The starting design is a 125-residue nanobody directed at a DUF4129 domain-containing protein from Arenimonas.

Target sequence: MRGRPKPRDPLEAAWLAFTRRLRRAGLAKRPAEPPLSFGERLSALLPDQADPLRSLSQRYASWRYAPGQMSLDDKARLIAELRAYRPTAARARSGE

Starting nanobody: QVQLVESGGGVVQPGRSLRLSCAASGSLGILIKVGWYRQAPGKQRELVASILVSFNLKNYADSVKGRFTISRDNSKNTMYLQMNSLKPEDTAVYYCYAFIAHIDEEIGFYEKDYWGQGTQVTVSS

A model of the two together, with the target as the first chain:
Amino acid sequence: MRGRPKPRDPLEAAWLAFTRRLRRAGLAKRPAEPPLSFGERLSALLPDQADPLRSLSQRYASWRYAPGQMSLDDKARLIAELRAYRPTAARARSGE
Amino acid sequence: QVQLVESGGGVVQPGRSLRLSCAASGSLGILIKVGWYRQAPGKQRELVASILVSFNLKNYADSVKGRFTISRDNSKNTMYLQMNSLKPEDTAVYYCYAFIAHIDEEIGFYEKDYWGQGTQVTVSS
């Protein structure tokens, strides 16, 4: 018998984990805020990190809401970059 | 397979400088993040410096800001840590680190952390 829910797409999971890390750093995504709007707001709050924050949010929004398909290479890179991004060096911990 | 090999560690007096190198070889995939971690006796391994590769975004631990500089030479698959104004508190084993995404036709895509074997840096008078 199958009763377990379907797993989330790894890219959606990586995005959600990314937003949780930002929330713990005081940079919470607002309820119902679209990913693109979130990325632009973060870029204004953290101008020295604007390039990655815009790129990550724009590419996620493109995957989630646009008709075209993301290549496997592009998807793998986006997942890995979302997982690797940290909002501040002061909050970074060893990889233990 | 990816191999990371550190060099440049040693014993130095406070206030002096060292430059660590990390050479990467093997099936390098998509390089996402590279960096240096360190572990002092009795302490947890901690981040020293990293680069988020696609954006050249560098992060430093507060304890090393202004004294240490991370850099890469893409043509040689080598990264460096320039350590200036060394203090006894910088004494640790330093590890080269890479986070790499791989795409394999049979396995699919996966990500893996790679670590060097470490190089000892000792700062004492």

Residues are numbered sequentially along each chain, without an antibody numbering scheme. All structures are modelled, and every statement about binding is a prediction drawn from those models.

The nanobody lies across the target's helical stretch from Leu72 to Ala84. Its CDR3 residues Phe99, Ile103, Phe109 and Glu111 cover one face, with Glu111 forming a salt bridge to target Arg83. In CDR1, Ile30 and Ile32 meet target Arg77, while Lys33 reaches Ala84. In CDR2, Ser54 hydrogen-bonds to target Glu81, and Phe55 and Leu57 extend to the region from Gln49 to Ser55.

Each mutant is made from, and compared with, the parent sequence, meaning the best design so far. Replacements, always in the nanobody, are carried forward only where stated.

## Mutant 1

The replacements under evaluation are K33Q, F99Y and K112E, and the resulting nanobody is predicted to bind about as tightly as the parent sequence. Gln33 loses the lysine's hydrogen bond to the target's Ala84 backbone, suggesting that this bond is dispensable. Tyr99 covers target Ala80 and Ala84 as phenylalanine does, and position 112 makes no lasting contact in either form.

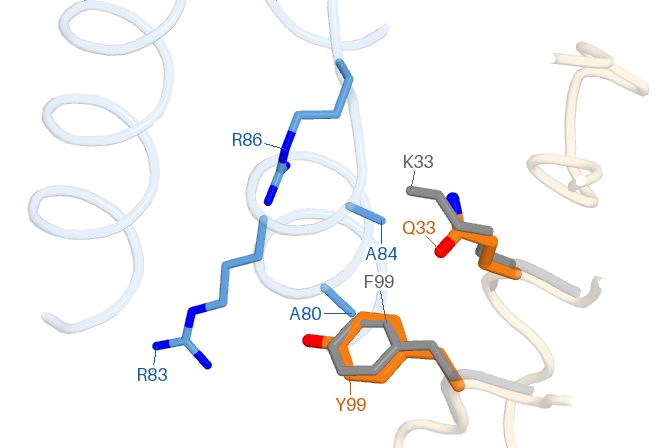
F99Y and K33Q near target Ala80, Arg83, Ala84 and Arg86, with old side chains gray, new ones orange and target residues blue. Throughout, dashed lines are the polar contacts of just the one model drawn; the text follows the consensus of the predictions, so the two can differ.

## Mutant 2

The mutant carrying F55W and F99T is predicted to associate far less readily than the parent sequence. The nanobody shifts, and Trp55 leaves target Asp51 and Ser55 for Leu53, Leu56 and Tyr85. Thr99 no longer reaches target Ala80 or Ala84. Removing a broad ring from these small alanines plausibly leaves a gap, although the tryptophan may also contribute.

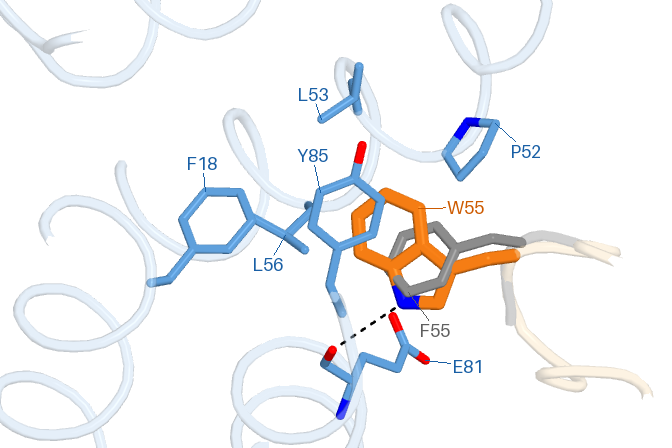
F55W near target Pro52, Leu53, Leu56 and Tyr85, with the old binder laid onto the new pose.

## Mutant 3

If the nanobody acquires L31S and F109L, the complex is expected to be much less stable. No reliable pose emerges, so new contacts cannot be assigned. In the parent sequence, Leu31 has no persistent contact, whereas Phe109 rests on target Ala76 and Ile79. Lost aromatic coverage is a possible cause, as is a change in the shape of CDR1.

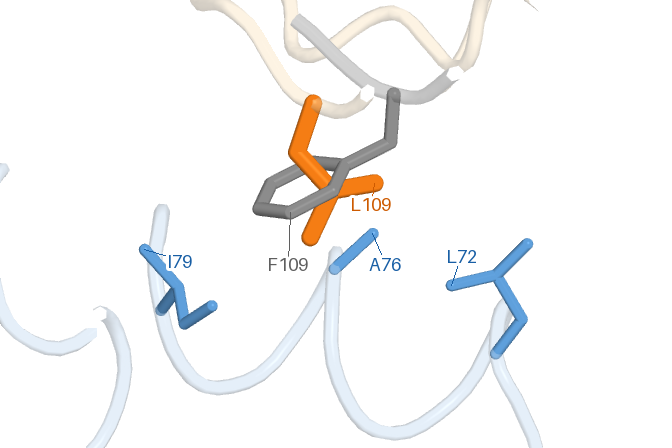
F109L with target Leu72, Ala76 and Ile79.

## Mutant 4

Here K33L, F55Y and F99L are evaluated, giving a far looser predicted binder. The model cannot place it with confidence. The replacements remove the amine that bonds to target Ala84, add a hydroxyl to the ring beside Pro52, and shrink the side chain over Ala80. Their effects cannot be separated.

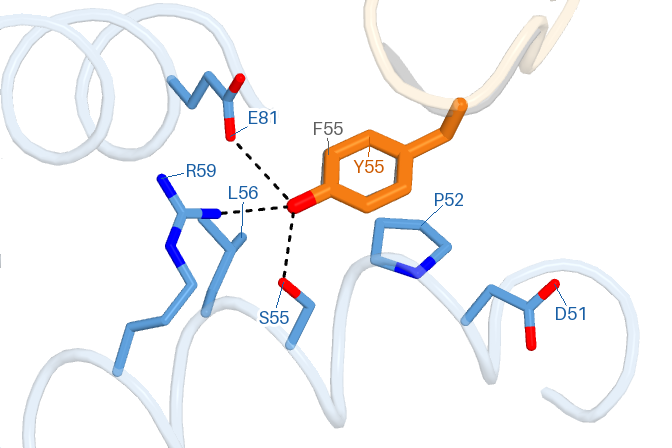
F55Y with target Asp51, Pro52, Ser55 and Glu81.

## Mutant 5

With I30H, I103L and E111L, the mutant is predicted to associate more readily, and it becomes the parent sequence. His30 keeps the isoleucine's contact with target Arg77 and adds a hydrogen bond to Asp73, which a hydrocarbon cannot offer. Leu103 stays against target Leu72 and Asp73 but leaves Ala76. Leu111 gives up the salt bridge yet still contacts target Ala80 and Arg83, so nonpolar packing appears sufficient there. The gain belongs to the set as a whole.

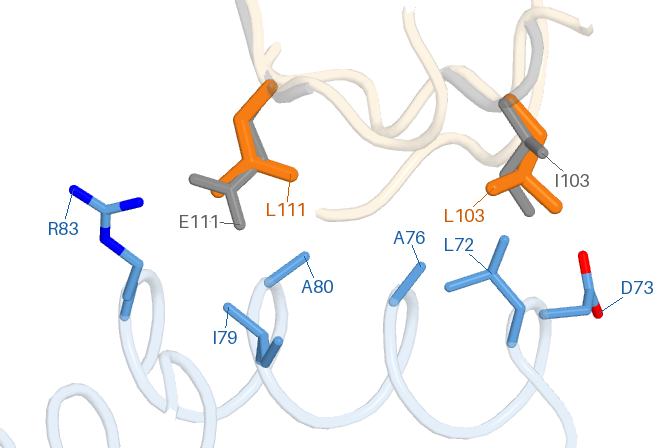
E111L and I103L with target Leu72, Asp73, Ala80 and Arg83.

## Mutant 6

Given I32L, L103F and L111V, the modelled complex is much less stable. Its arrangement is uncertain. The original side chains meet target Ala80 and Glu81 (Ile32), Leu72 and Asp73 (Leu103), and Ala80 and Arg83 (Leu111). All three replacements remain hydrophobic, which suggests that size and branching matter somewhere along this helix.

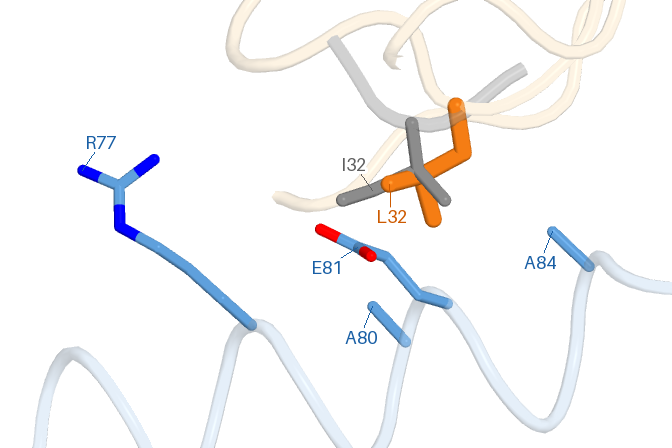
I32L with target Arg77, Ala80, Glu81 and Ala84.

## Mutant 7

Evaluating K33T with L57D yields a nanobody predicted to bind far more loosely. No dependable pose is found. Threonine is probably too short to reproduce the lysine's bond to target Ala84. Aspartate puts a charge where Leu57 lies against target Gln49 and Tyr85, close to the acidic Asp48, and this may also be unfavorable.

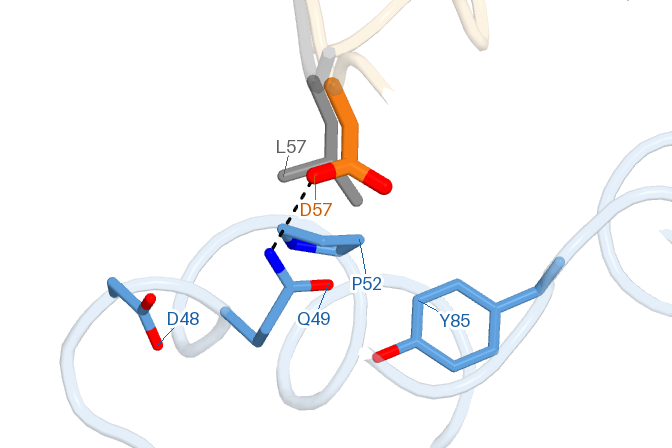
L57D with target Asp48, Gln49, Pro52 and Tyr85.

## Mutant 8

The L52R, F55Y and L103N mutant is expected to associate far less readily. Its position on the target is unresolved. Arginine replaces a leucine that only grazes target Ala84 and Tyr85, and asparagine removes a nonpolar partner for Leu72. Both mutants containing Tyr55 fare badly, though each carries other replacements.

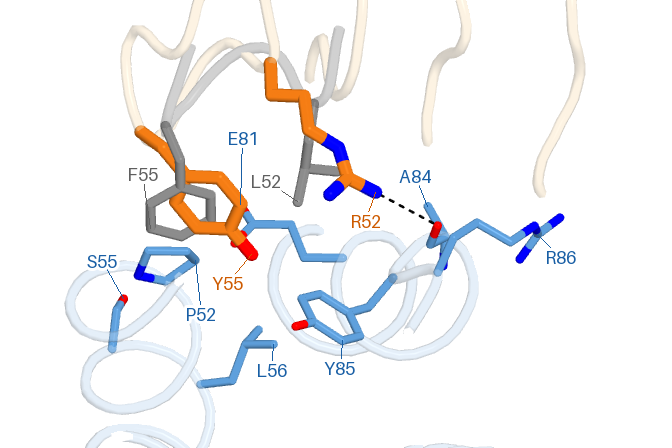
F55Y and L52R with target Pro52, Glu81, Tyr85 and Arg86.

## Mutant 9

Once H30Q, F99Y and F109Y are introduced, the complex is predicted to be much less stable. Again the pose is unreliable. Tyr99 is tolerated in mutant 1, so suspicion falls more on losing the histidine beside target Asp73, or on bringing a hydroxyl to the nonpolar Ala76 and Ile79.

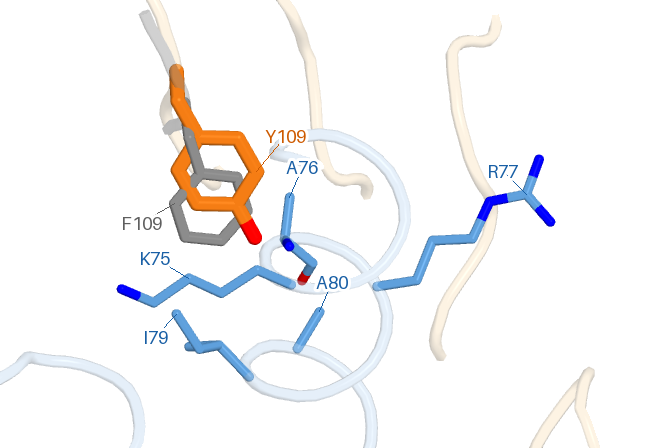
F109Y near target Lys75, Ala76 and Ile79, with the variant laid onto the earlier design's pose.

## Mutant 10

The pair evaluated here, K33E and A101V, gives a tighter predicted binder, which becomes the parent sequence. Glu33 trades the backbone hydrogen bond to target Ala84 for a salt bridge with Arg86, which lysine would tend to repel. The nanobody's framework joins in, as Tyr37 hydrogen-bonds to that arginine and Leu47 lies against it. Val101 reaches target Ala76, whereas the alanine only brushes Ala80, and Phe109 takes over from Leu103 at target Leu72. Charge pairing and fuller packing may both contribute.

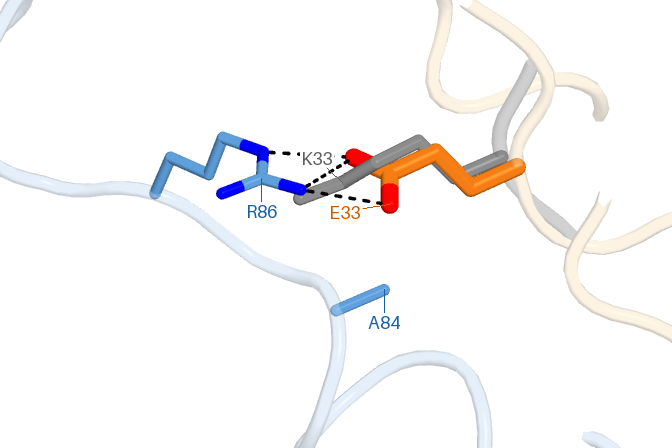
K33E with target Ala84 and Arg86.

## Mutant 11

Bearing F99Y and L111W, the mutant is predicted to associate less readily than the parent sequence. Trp111 exchanges target Arg83 for Ala76 and Ile79, hydrogen-bonding to the Ala76 backbone. Meanwhile, Phe109 loses target Ile79 and Tyr99 loses Ala84. The bulky indole seems to displace its neighbors, offsetting its own new contacts.

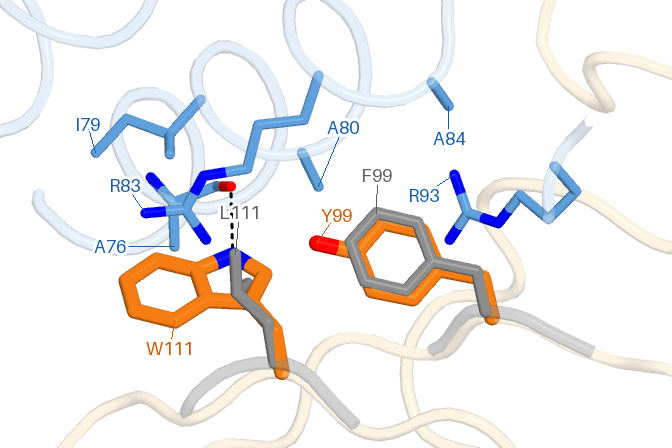
L111W and F99Y with target Ala76, Ile79, Ala80 and Arg83.

## Mutant 12

If the nanobody takes on L57P, F99Q and F109I, the complex is expected to be less stable. The pose moves. Pro57 abandons target Gln49 and Tyr85, and Gln99 abandons Ala80 and Ala84. Ile109 retains target Ala76 and Ile79 and swaps Leu72 for Pro10 and Lys75, apparently too little to compensate for the lost hydrophobic contacts.

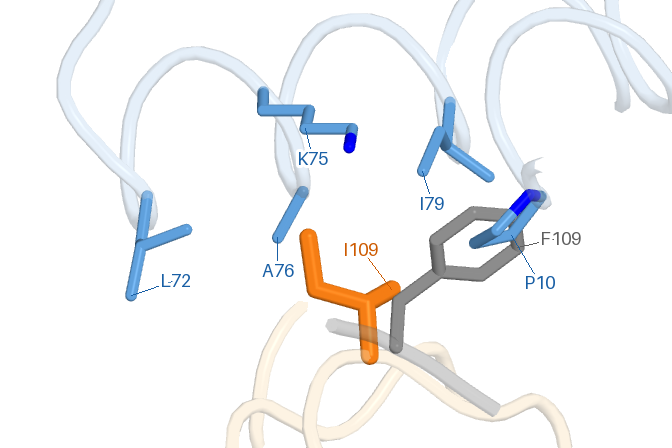
F109I near target Pro10, Lys75, Ala76 and Ile79, with the old binder laid onto the new pose.

## Mutant 13

The replacements evaluated are L57Q and V101M, and the product is predicted to bind far more loosely. Gln57 hydrogen-bonds to the target's Asp48 backbone but leaves Tyr85. Met101 extends beyond target Ala76 to Arg77, while His30 and Leu103 lose their hold on Asp73, and Phe109 on Ile79. The longer side chain may crowd this end of the helix.

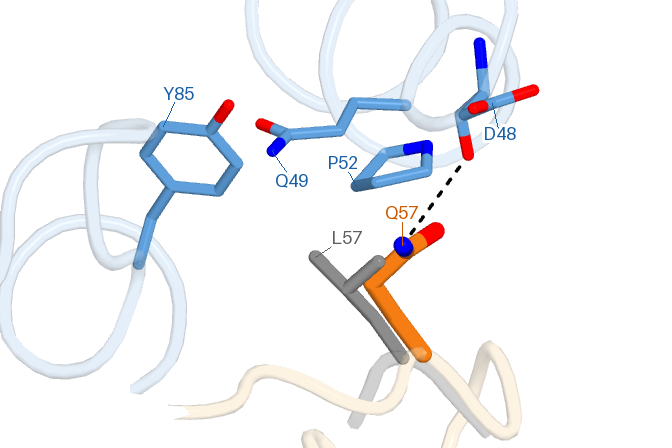
L57Q with target Asp48, Gln49, Pro52 and Tyr85.

## Mutant 14

The mutant with H30W and L57F is expected to associate less readily. Trp30 still lies against target Arg77 but lacks the hydrogen bonds that histidine makes in the parent sequence to Asp73 and Arg77. Phe57 contacts target Pro52 in place of Tyr85. Larger rings thus seem a poor exchange for these particular interactions.

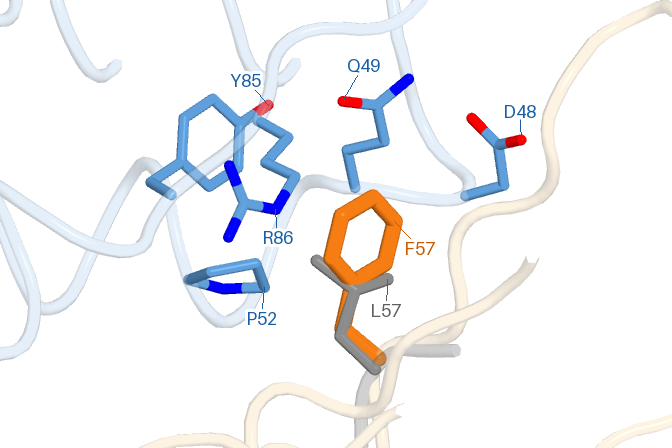
L57F with target Gln49, Pro52 and Tyr85.

## Mutant 15

Assuming the nanobody acquires N59L and V101I, the modelled complex is less stable. Leu59 keeps target Arg86 and adds Thr88, and Ile101 adds Arg77 and Ala80. However, the same contacts with target Asp73 and Ile79 disappear as with Met101, supporting the inference that residues larger than valine disturb their neighbors here.

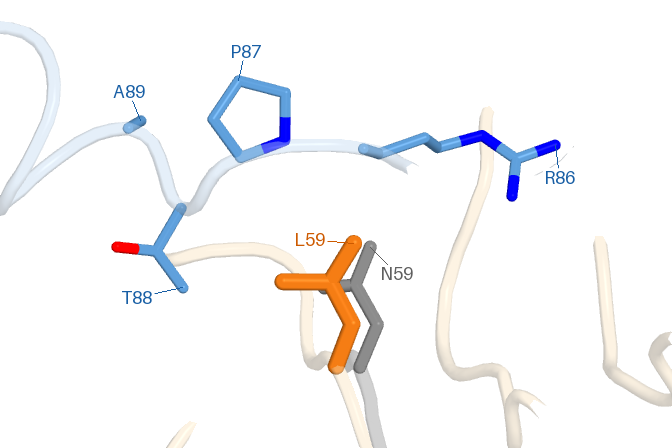
N59L with target Arg86, Pro87 and Thr88.

## Mutant 16

When F55W and N59Y are evaluated together, the nanobody is predicted to bind about as tightly as the parent sequence, which is retained. Trp55 preserves the phenylalanine's contacts and adds target Leu56, while Tyr59 adds Thr88, without evident net benefit. This tolerance of tryptophan points toward Thr99 as the greater liability in mutant 2, although the backgrounds differ.

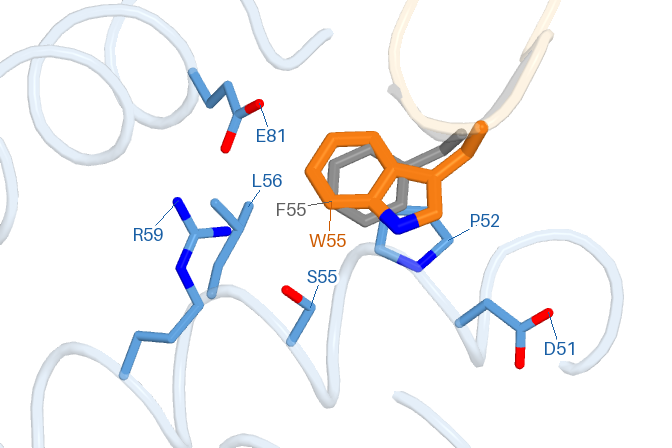
F55W with target Asp51, Pro52, Ser55, Leu56 and Glu81.

## Mutant 17

With F99R and L103K, the mutant is predicted to associate far less readily. Arg99 gives up target Ala80 and Ala84 and brings a positive charge near Arg86, whose hydrogen bond with nanobody Tyr37 is lost. Lys103 makes no stable contact, even with the acidic target Asp73. Repulsion and lost packing together are a likely explanation.

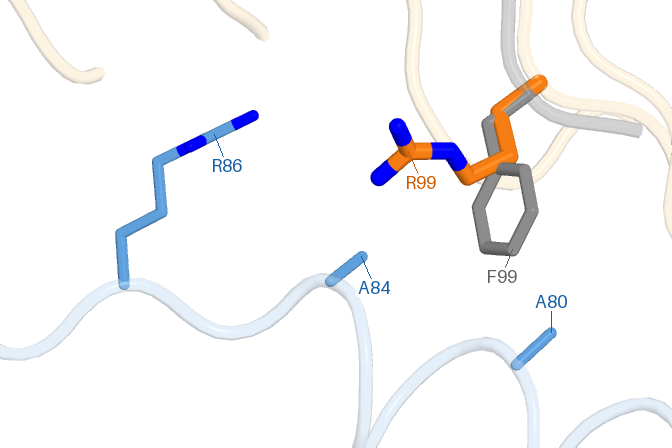
F99R with target Ala80, Ala84 and Arg86.

## Mutant 18

After S50Q, S54N and N59W, the complex is expected to be less stable. Gln50 gains a hydrogen bond to the target's Ala84 backbone, Asn54 preserves the bond to Glu81, and Trp59 stays against Arg86. Yet nanobody Glu33 loses its salt bridge to that arginine, perhaps because the larger side chains intrude around it.

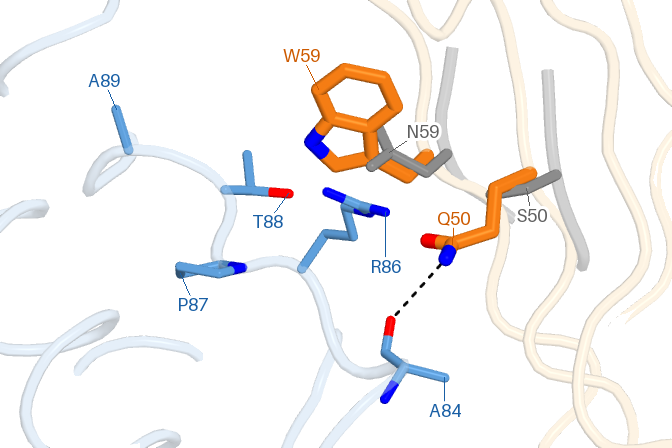
N59W and S50Q with target Ala84, Arg86 and Thr88.

## Mutant 19

Evaluation of E33V with F109L gives a far looser predicted binder. Val33 still touches target Ala84 but cannot pair with Arg86, and the nanobody's Tyr37 and Leu47 also disengage from that arginine. Leu109 keeps target Leu72 and Ala76 but exchanges Ile79 for Asp73. Both losses plausibly matter, and the result agrees with the poor showing of Leu109 in mutant 3.

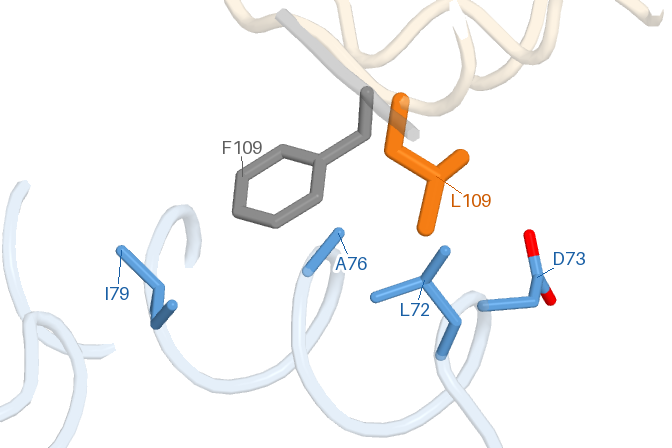
F109L with target Leu72, Asp73, Ala76 and Ile79.

## What the target favors

The best design is mutant 10, which carries I30H, K33E, A101V, I103L and E111L. Its interface is modelled with confidence, and it is predicted to bind far better than the starting nanobody.

Final sequence: QVQLVESGGGVVQPGRSLRLSCAASGSLGHLIEVGWYRQAPGKQRELVASILVSFNLKNYADSVKGRFTISRDNSKNTMYLQMNSLKPEDTAVYYCYAFIVHLDEEIGFYLKDYWGQGTQVTVSS

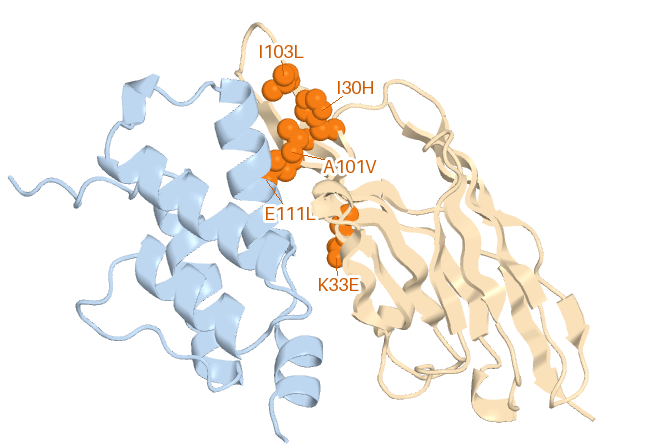
The final complex, with the target pale blue, the binder pale orange and side chains that differ from the start as orange spheres.

The predictions favor a closely fitted hydrophobic surface over the target's Ala76, Ile79, Ala80 and Ala84, with polar anchors at either end. At one end, nanobody His30 hydrogen-bonds to target Asp73 and Arg77. At the other, an acid at position 33 pairs with target Arg86, supported by framework Tyr37 and Leu47.

Between the anchors, the models prefer aromatic rings at nanobody positions 99 and 109, ideally phenylalanine, and moderate aliphatic side chains at Ile32, Val101, Leu103 and Leu111. In CDR2, they favor a hydrogen-bond donor at 54 for target Glu81, phenylalanine or tryptophan at 55 over Pro52, and leucine at 57 against Gln49 and Tyr85.

Because every replacement is tested in combination, these assignments remain inferences. The predictions argue against positive charge near target Arg86, small or polar substitutes for the CDR3 phenylalanines, and added bulk at 101 or 111 that gains contacts at the expense of neighboring residues.